# Editing a minibinder against a histidine kinase domain

We began with a 68-residue minibinder whose two helices lay along a helical surface of its target, a bacterial histidine kinase dimerization/phospho-acceptor domain-containing protein. All structures and binding outcomes here were computed predictions, and nothing was measured experimentally.

Target sequence: SLGELTAGIAHEIQNPLNFVNNFSELNVELIEELKGIRKKVEGDRIQGIGNREQEEEILNDIRENSEKINHHGQRAASIVKGMLQHSRS

Starting design: PSRRELIEQQREANQRVQDRFRDLIRALAEEEASGGPDAAVARELRREFLSAERPLERVNEELQELLA

Predicted starting complex, target first:
């Protein structure tokens, strides 16, 4: 029963931590893309208009990913806090 | 809010998640050191949080560079 409880907790934590990892890596890529777009905007006013709309979409995607990171991070933390509180009883 | 303000908000939100993970990693290390019945799972969980913290740290670094 102890081994069964331990395996269950480790299994439950993997899913939310995978989401944190994947969305964080996606945000790194999006931020790098945003940096590249801003360098191009300096040299072209017409392309700047189109790239501004693209920047806004990327910023919104970063915000949404950050919300998912926070949500799944809270899920992972709650699972561990529950285990630690039980251990101290 | 300005685009800069939005980026600052995302950096702060991401930092709060990383700080939460660091607190948990410390607590898991204490549980591992206690030698109790959950020490082995605490070690495994600490490894998982350490692995997930790496990309969080990179996001913070990238956002700080974008704000500079």
């Amino acid at each position: 029963s102890l081994g069964e409880l331990t395996a269950g907790i480790a299994h439950e934590i993997q899913n939310p931590l995978n989401f944190v990892n994947n969305f964080s890596e996606l945000n790194v890529e999006l931020i790098e893309e945003l940096k590249g777009i801003r360098k191009k905007v300096e040299g072209d006013r017409i392309q700047g208009i189109g790239n501004r709309e693209q920047e806004e979409e990327i910023l919104n995607d970063i915000r949404e990913n950050s919300e998912k990171i926070n949500h799944h991070g809270q899920r992972a933390a709650s699972i561990v806090k529950g285990m630690l509180q039980h251990s101290r009883s | 809010p300005s685009r800069r303000e939005l980026i600052e908000q995302q950096r702060e939100a991401n930092q709060r998640v990383q700080d939460r993970f660091r607190d948990l990693i410390r607590a898991l290390a204490e549980e591992e050191a206690s030698g109790g019945p959950d020490a082995a799972v605490a070690r495994e969980l600490r490894r998982e949080f350490l692995s997930a913290e790496r990309p969080l740290e990179r996001v913070n670094e990238e956002l700080q560079e974008l704000l500079a």

The binder's F21, L24, L28, L45 and F49 covered a hydrophobic stretch including target I13, L17 and V80. Further along, binder L56 rested on target V20, and binder L63 and L66 gathered around target I31. Edit positions always refer to the binder.

## L to W at position 56

Changing L to W at position 56 had a strongly negative predicted effect. The leucine had sat against target V20, whereas the tryptophan variant could not be placed reliably on the target. The large ring probably did not fit.

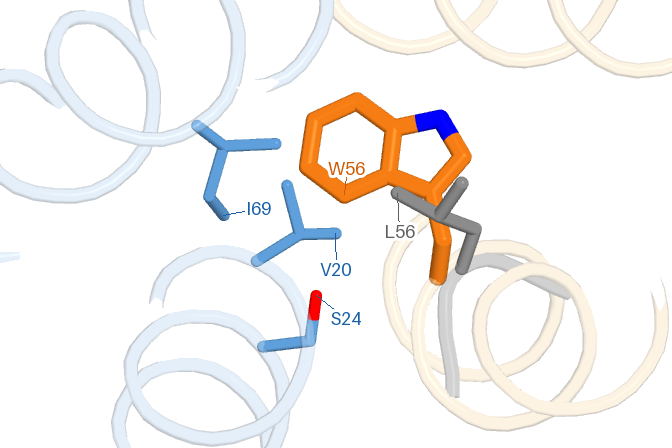
L to W at position 56, with the old side chain gray, the new one orange, and target V20, S24 and I69 blue. Each close-up shows one of several predicted models, with close polar atoms joined by dashes; some don't hold up in repeat predictions, and the text doesn't count them.

## V to K at position 17

The variant with V to K at position 17 underperformed the starting design in silico. Lysine kept valine's contacts with target I69 and N70 and reached S66, but binder R20 left target A77. A charge beside the target's isoleucine may have been unwelcome.

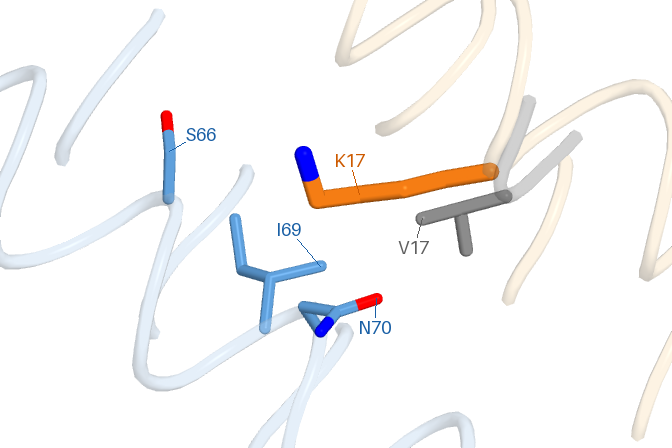
V to K at position 17, near target S66, I69 and N70.

## R to Q at position 3

With R to Q at position 3, the variant outperformed the start in silico and became the running best. Arginine had formed salt bridges with target E55 and E56, but lay close to the target's positive R52. Neutral glutamine hydrogen-bonded to target R38 and E55 and stayed against L59, plausibly relieving repulsion while preserving polar contact.

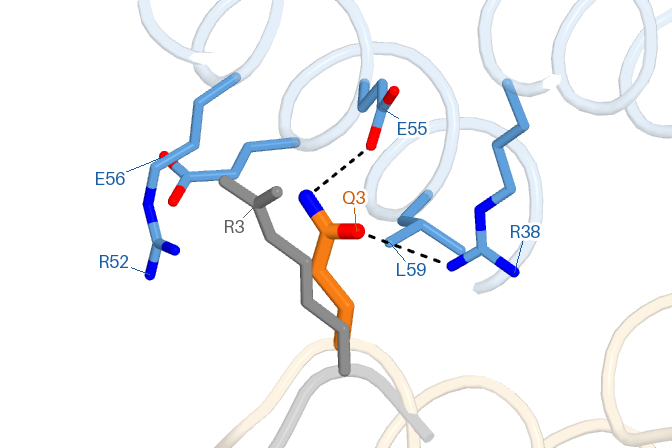
R to Q at position 3, among target R38, R52, E55, E56 and L59.

## L to F at position 24

The predicted effect of L to F at position 24 was negative. The ring stayed on target A77 and traded K81 for V80, while binder E31 lost target L84 and binder Q3 lost its bond to target E55. The extra bulk may have shifted the helix.

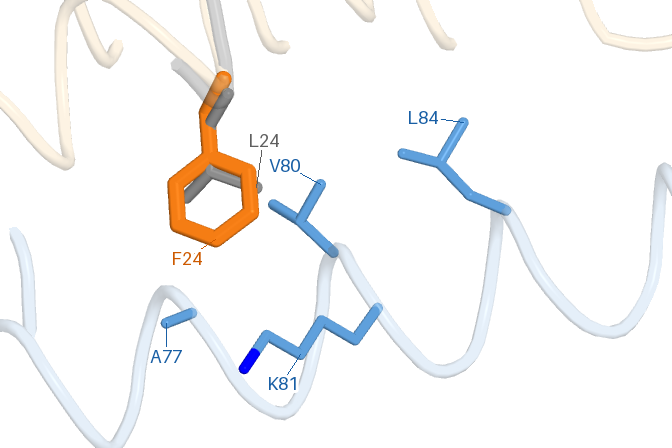
L to F at position 24, beside target A77, V80 and K81.

## L to D at position 28, L to V at 56, L to F at 63

Together, L to D at position 28, L to V at position 56 and L to F at position 63 underperformed badly in silico. Binder D28 and V56 scarcely reached target V80 and V20, respectively, while binder F63 remained on target I31. Lost hydrophobic packing was a likely cause, though no single edit could be blamed.

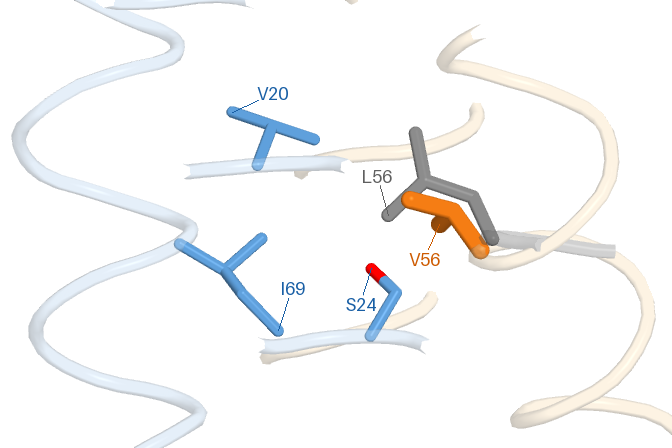
L to V at position 56, with target V20, S24 and I69.

## L to A at position 66

Trimming L to A at position 66 had a negative predicted effect. Leucine had covered target I31, L34 and K35, while alanine offered only a backbone hydrogen bond to target R38, apparently too little compensation.

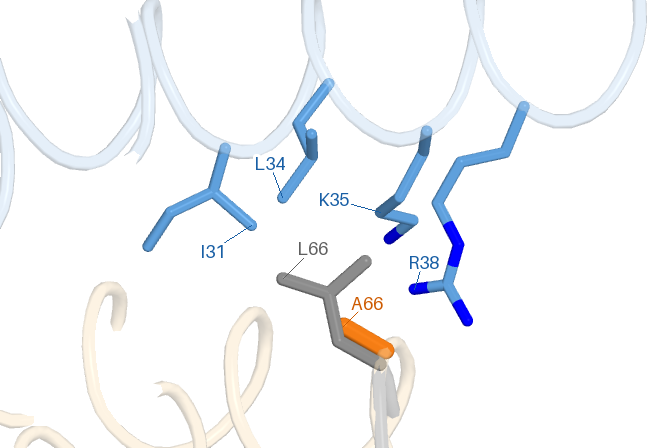
L to A at position 66, near target I31, L34, K35 and R38.

## E to I at position 48

The variant carrying E to I at position 48 underperformed in silico. Glutamate had leaned on target I13, but isoleucine only grazed target I13 and L17. Reach may have mattered more here than hydrophobicity.

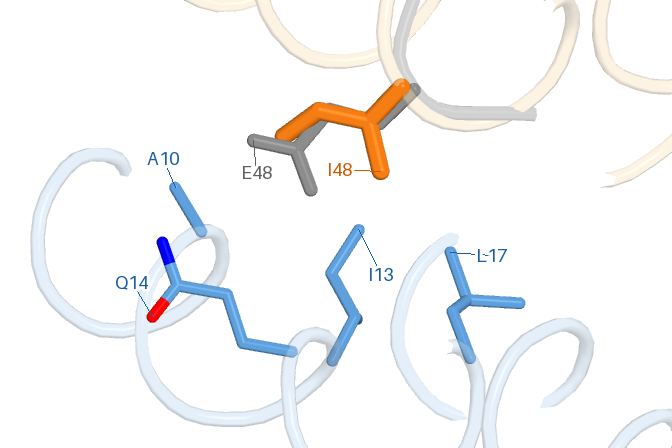
E to I at position 48, facing target I13, Q14 and L17.

## E to D at position 30

For E to D at position 30, the predicted effect was neutral, and the edit was not kept. The shorter acid gave up a salt bridge with target R88 and found no lasting partner, suggesting that this bridge contributed little.

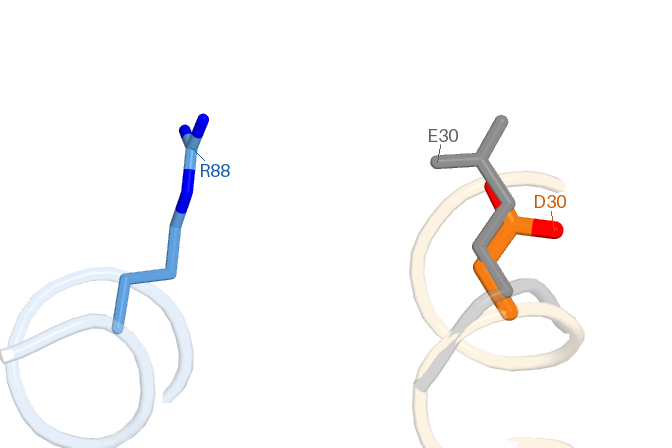
E to D at position 30, with target R88.

## Q to L at position 10

Changing Q to L at position 10 left the variant level with the running best in silico, so glutamine stayed. Leucine still touched target R63 but could not hydrogen-bond to S66. Contacts gained elsewhere may have offset that loss.

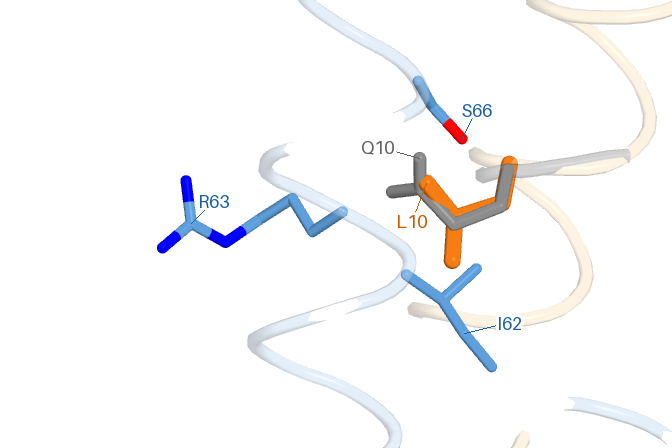
Q to L at position 10, beside target I62, R63 and S66.

## Q to S at position 10

The predicted effect of Q to S at position 10 was positive, and serine joined Q3 in the running best. It replaced glutamine's contacts with a hydrogen bond to the backbone of target R63. Binder L6, Q9 and A13 gained contacts with target N60, R63 and S66, respectively, although some packing was lost elsewhere. A small polar residue may have let this stretch settle closer than glutamine or leucine allowed.

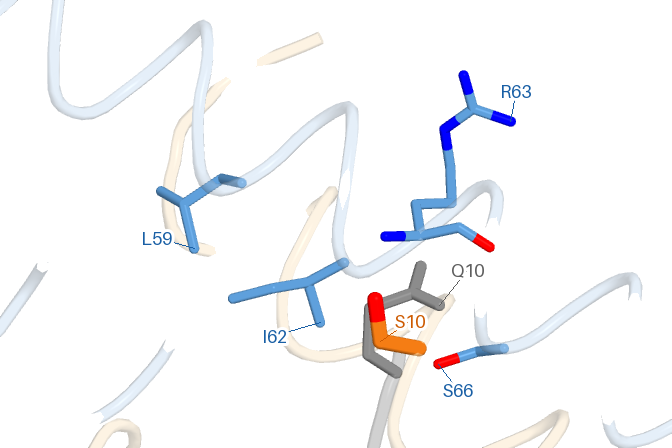
Q to S at position 10, beside target L59, I62, R63 and S66.

## L to M at position 6, R to H at 58, L to A at 63

Combining L to M at position 6, R to H at position 58 and L to A at position 63 had a strongly negative predicted effect. The first two kept their partners, but alanine nearly lost target I31, and binder S10 lost its bond to the target backbone. That hinted at position 63 without isolating it.

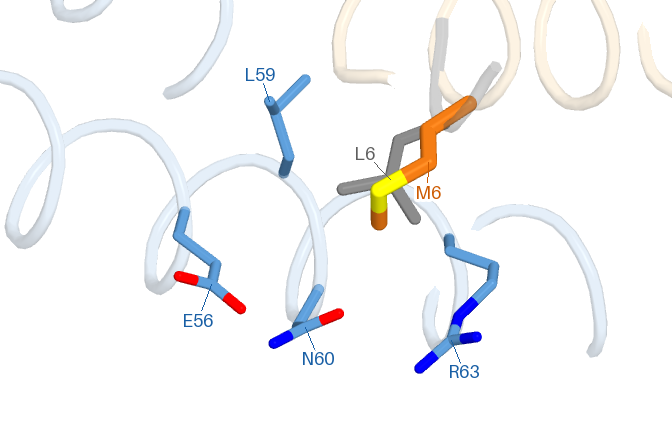
L to M at position 6, near target L59 and N60.

## V to L at position 41

The variant with V to L at position 41 roughly matched the running best in silico and was set aside. Leucine kept target T6 and added M83, an extra contact without evident benefit.

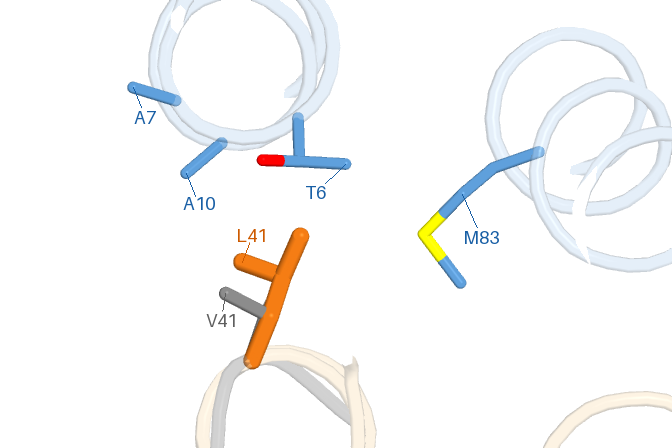
V to L at position 41, with target T6 and M83.

## V to T at position 17

For V to T at position 17, the predicted effect was neutral, leaving the running best unchanged. Valine had touched target G73, whereas threonine met I69 and hydrogen-bonded to N70. Binder R20 also bonded to target N70 but released Q74 and S78, perhaps an even exchange.

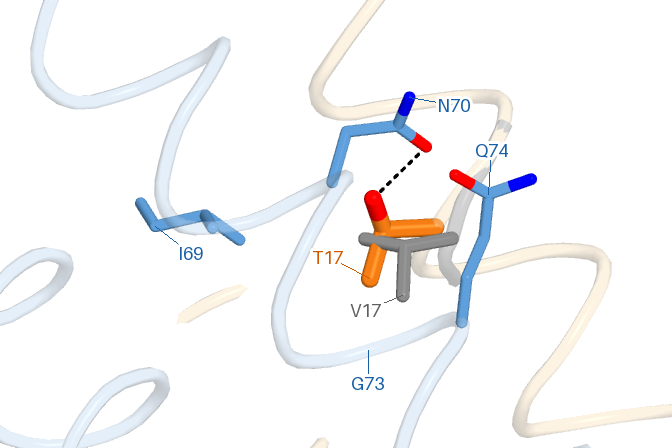
V to T at position 17, among target I69, N70, G73 and Q74.

## D to F at position 38

Changing D to F at position 38 made no clear difference in silico, and the running best stood. Aspartate had touched target T6 and hydrogen-bonded to S87, while the ring spread across target L2, L5, T6, M83 and S87. Lost hydrogen bonds, here and at binder R20, may have cancelled the broader packing.

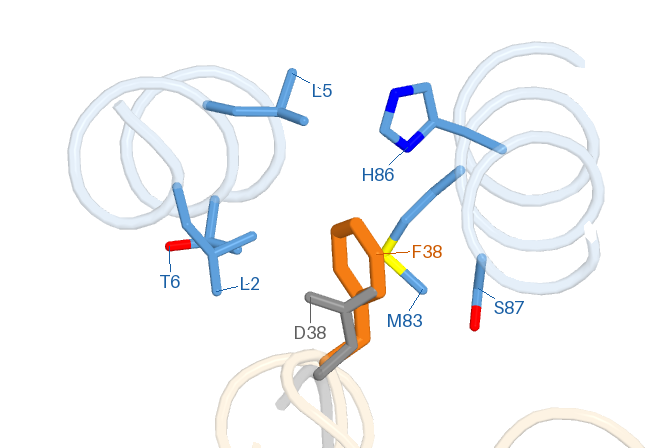
D to F at position 38, against target L2, L5, T6, M83 and S87.

## V to T at position 17, D to F at 38, A to E at 52

A variant joining V to T at position 17, D to F at position 38 and A to E at position 52 outperformed the running best in silico, and all three edits were carried forward. Threonine met target I69, and phenylalanine covered the same patch as before plus target H86. Glutamate rested against target N21, which alanine had only brushed. The first two edits had been neutral separately and the third was never tried alone, so the gain could have come from binder E52 or from the combination.

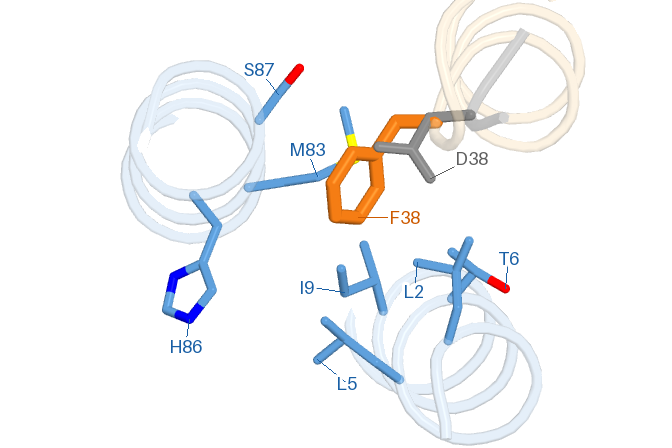
D to F at position 38, with target L2, L5, T6, M83, H86 and S87.

## L to I at position 6

The predicted effect of L to I at position 6 was negligible, so leucine remained. Isoleucine held target L59 and exchanged N60 for R63, suggesting room for either shape.

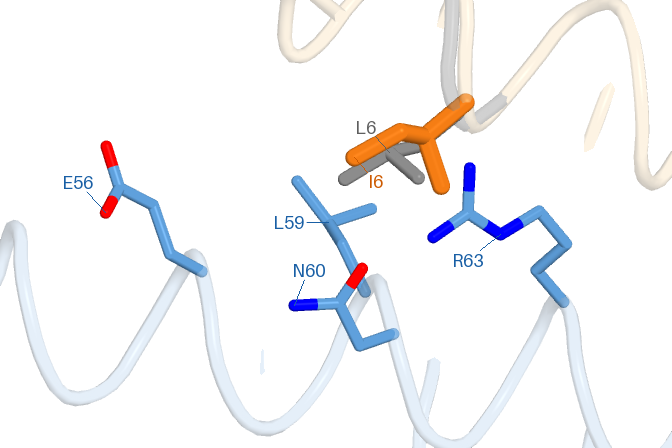
L to I at position 6, near target L59, N60 and R63.

## L to K at position 63

With L to K at position 63, the variant underperformed by a wide margin in silico. Lysine abandoned leucine's contact with target I31 and hydrogen-bonded to target S66. That bond probably could not repay the cost of bringing a charge into a hydrophobic site.

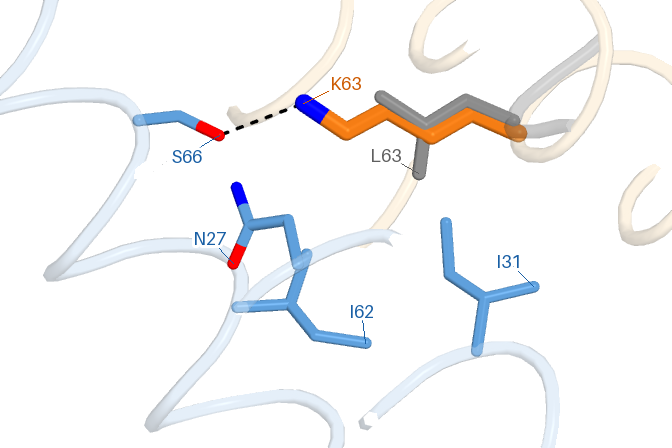
L to K at position 63, with target I31 and S66.

## L to Y at position 28

Changing L to Y at position 28 had a large negative predicted effect. Tyrosine kept target V80 and added L84, but binder E31 lost target L84 and S87, pairing with R88 instead, and binder P37 left target L2. The ring may have displaced its neighbours.

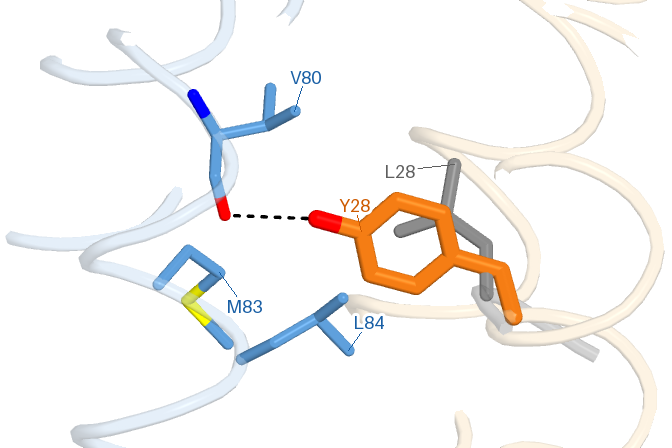
L to Y at position 28, beside target V80, M83 and L84.

## The resulting design and what the predictions favored

The overall best carried R to Q at position 3, Q to S at position 10, V to T at position 17, D to F at position 38 and A to E at position 52. It far outperformed the start in silico, with a confidently predicted interface.

Final design: PSQRELIEQSREANQRTQDRFRDLIRALAEEEASGGPFAAVARELRREFLSEERPLERVNEELQELLA

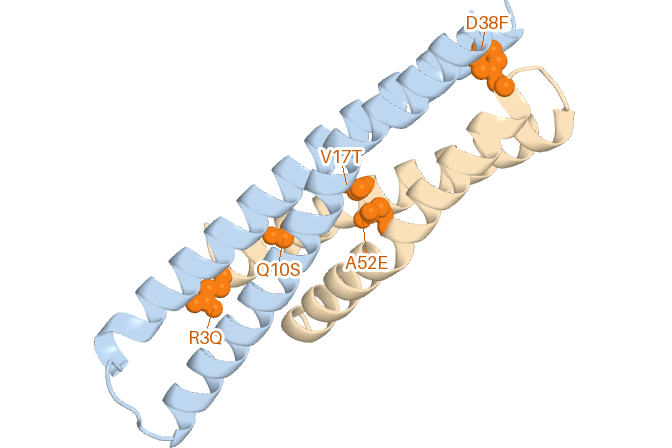
The final complex, with the target pale blue, the binder pale orange, and side chains that differ from the start as orange spheres.

So what did this target want? The predictions favored leucine at binder positions 24 and 28 over target V80, at 56 over target V20, and at 63 and 66 around target I31. Every variant that altered these leucines underperformed, though some carried several edits. Binder F21, L45 and F49 also lined the hydrophobic surface but were never varied.

Around that core, the predictions favored a neutral hydrogen-bonding residue at binder position 3 and a small polar one at 10, with glutamate retained at 48. Binder T17, F38 and E52 were supported only as a set. They argued against aromatic bulk at binder positions 24, 28 and 56, shortening at 66, and positive charge at 3, 17 and 63. Extra contacts alone did not ensure better predicted binding, and matching each side chain's size and charge to its site appeared to matter more.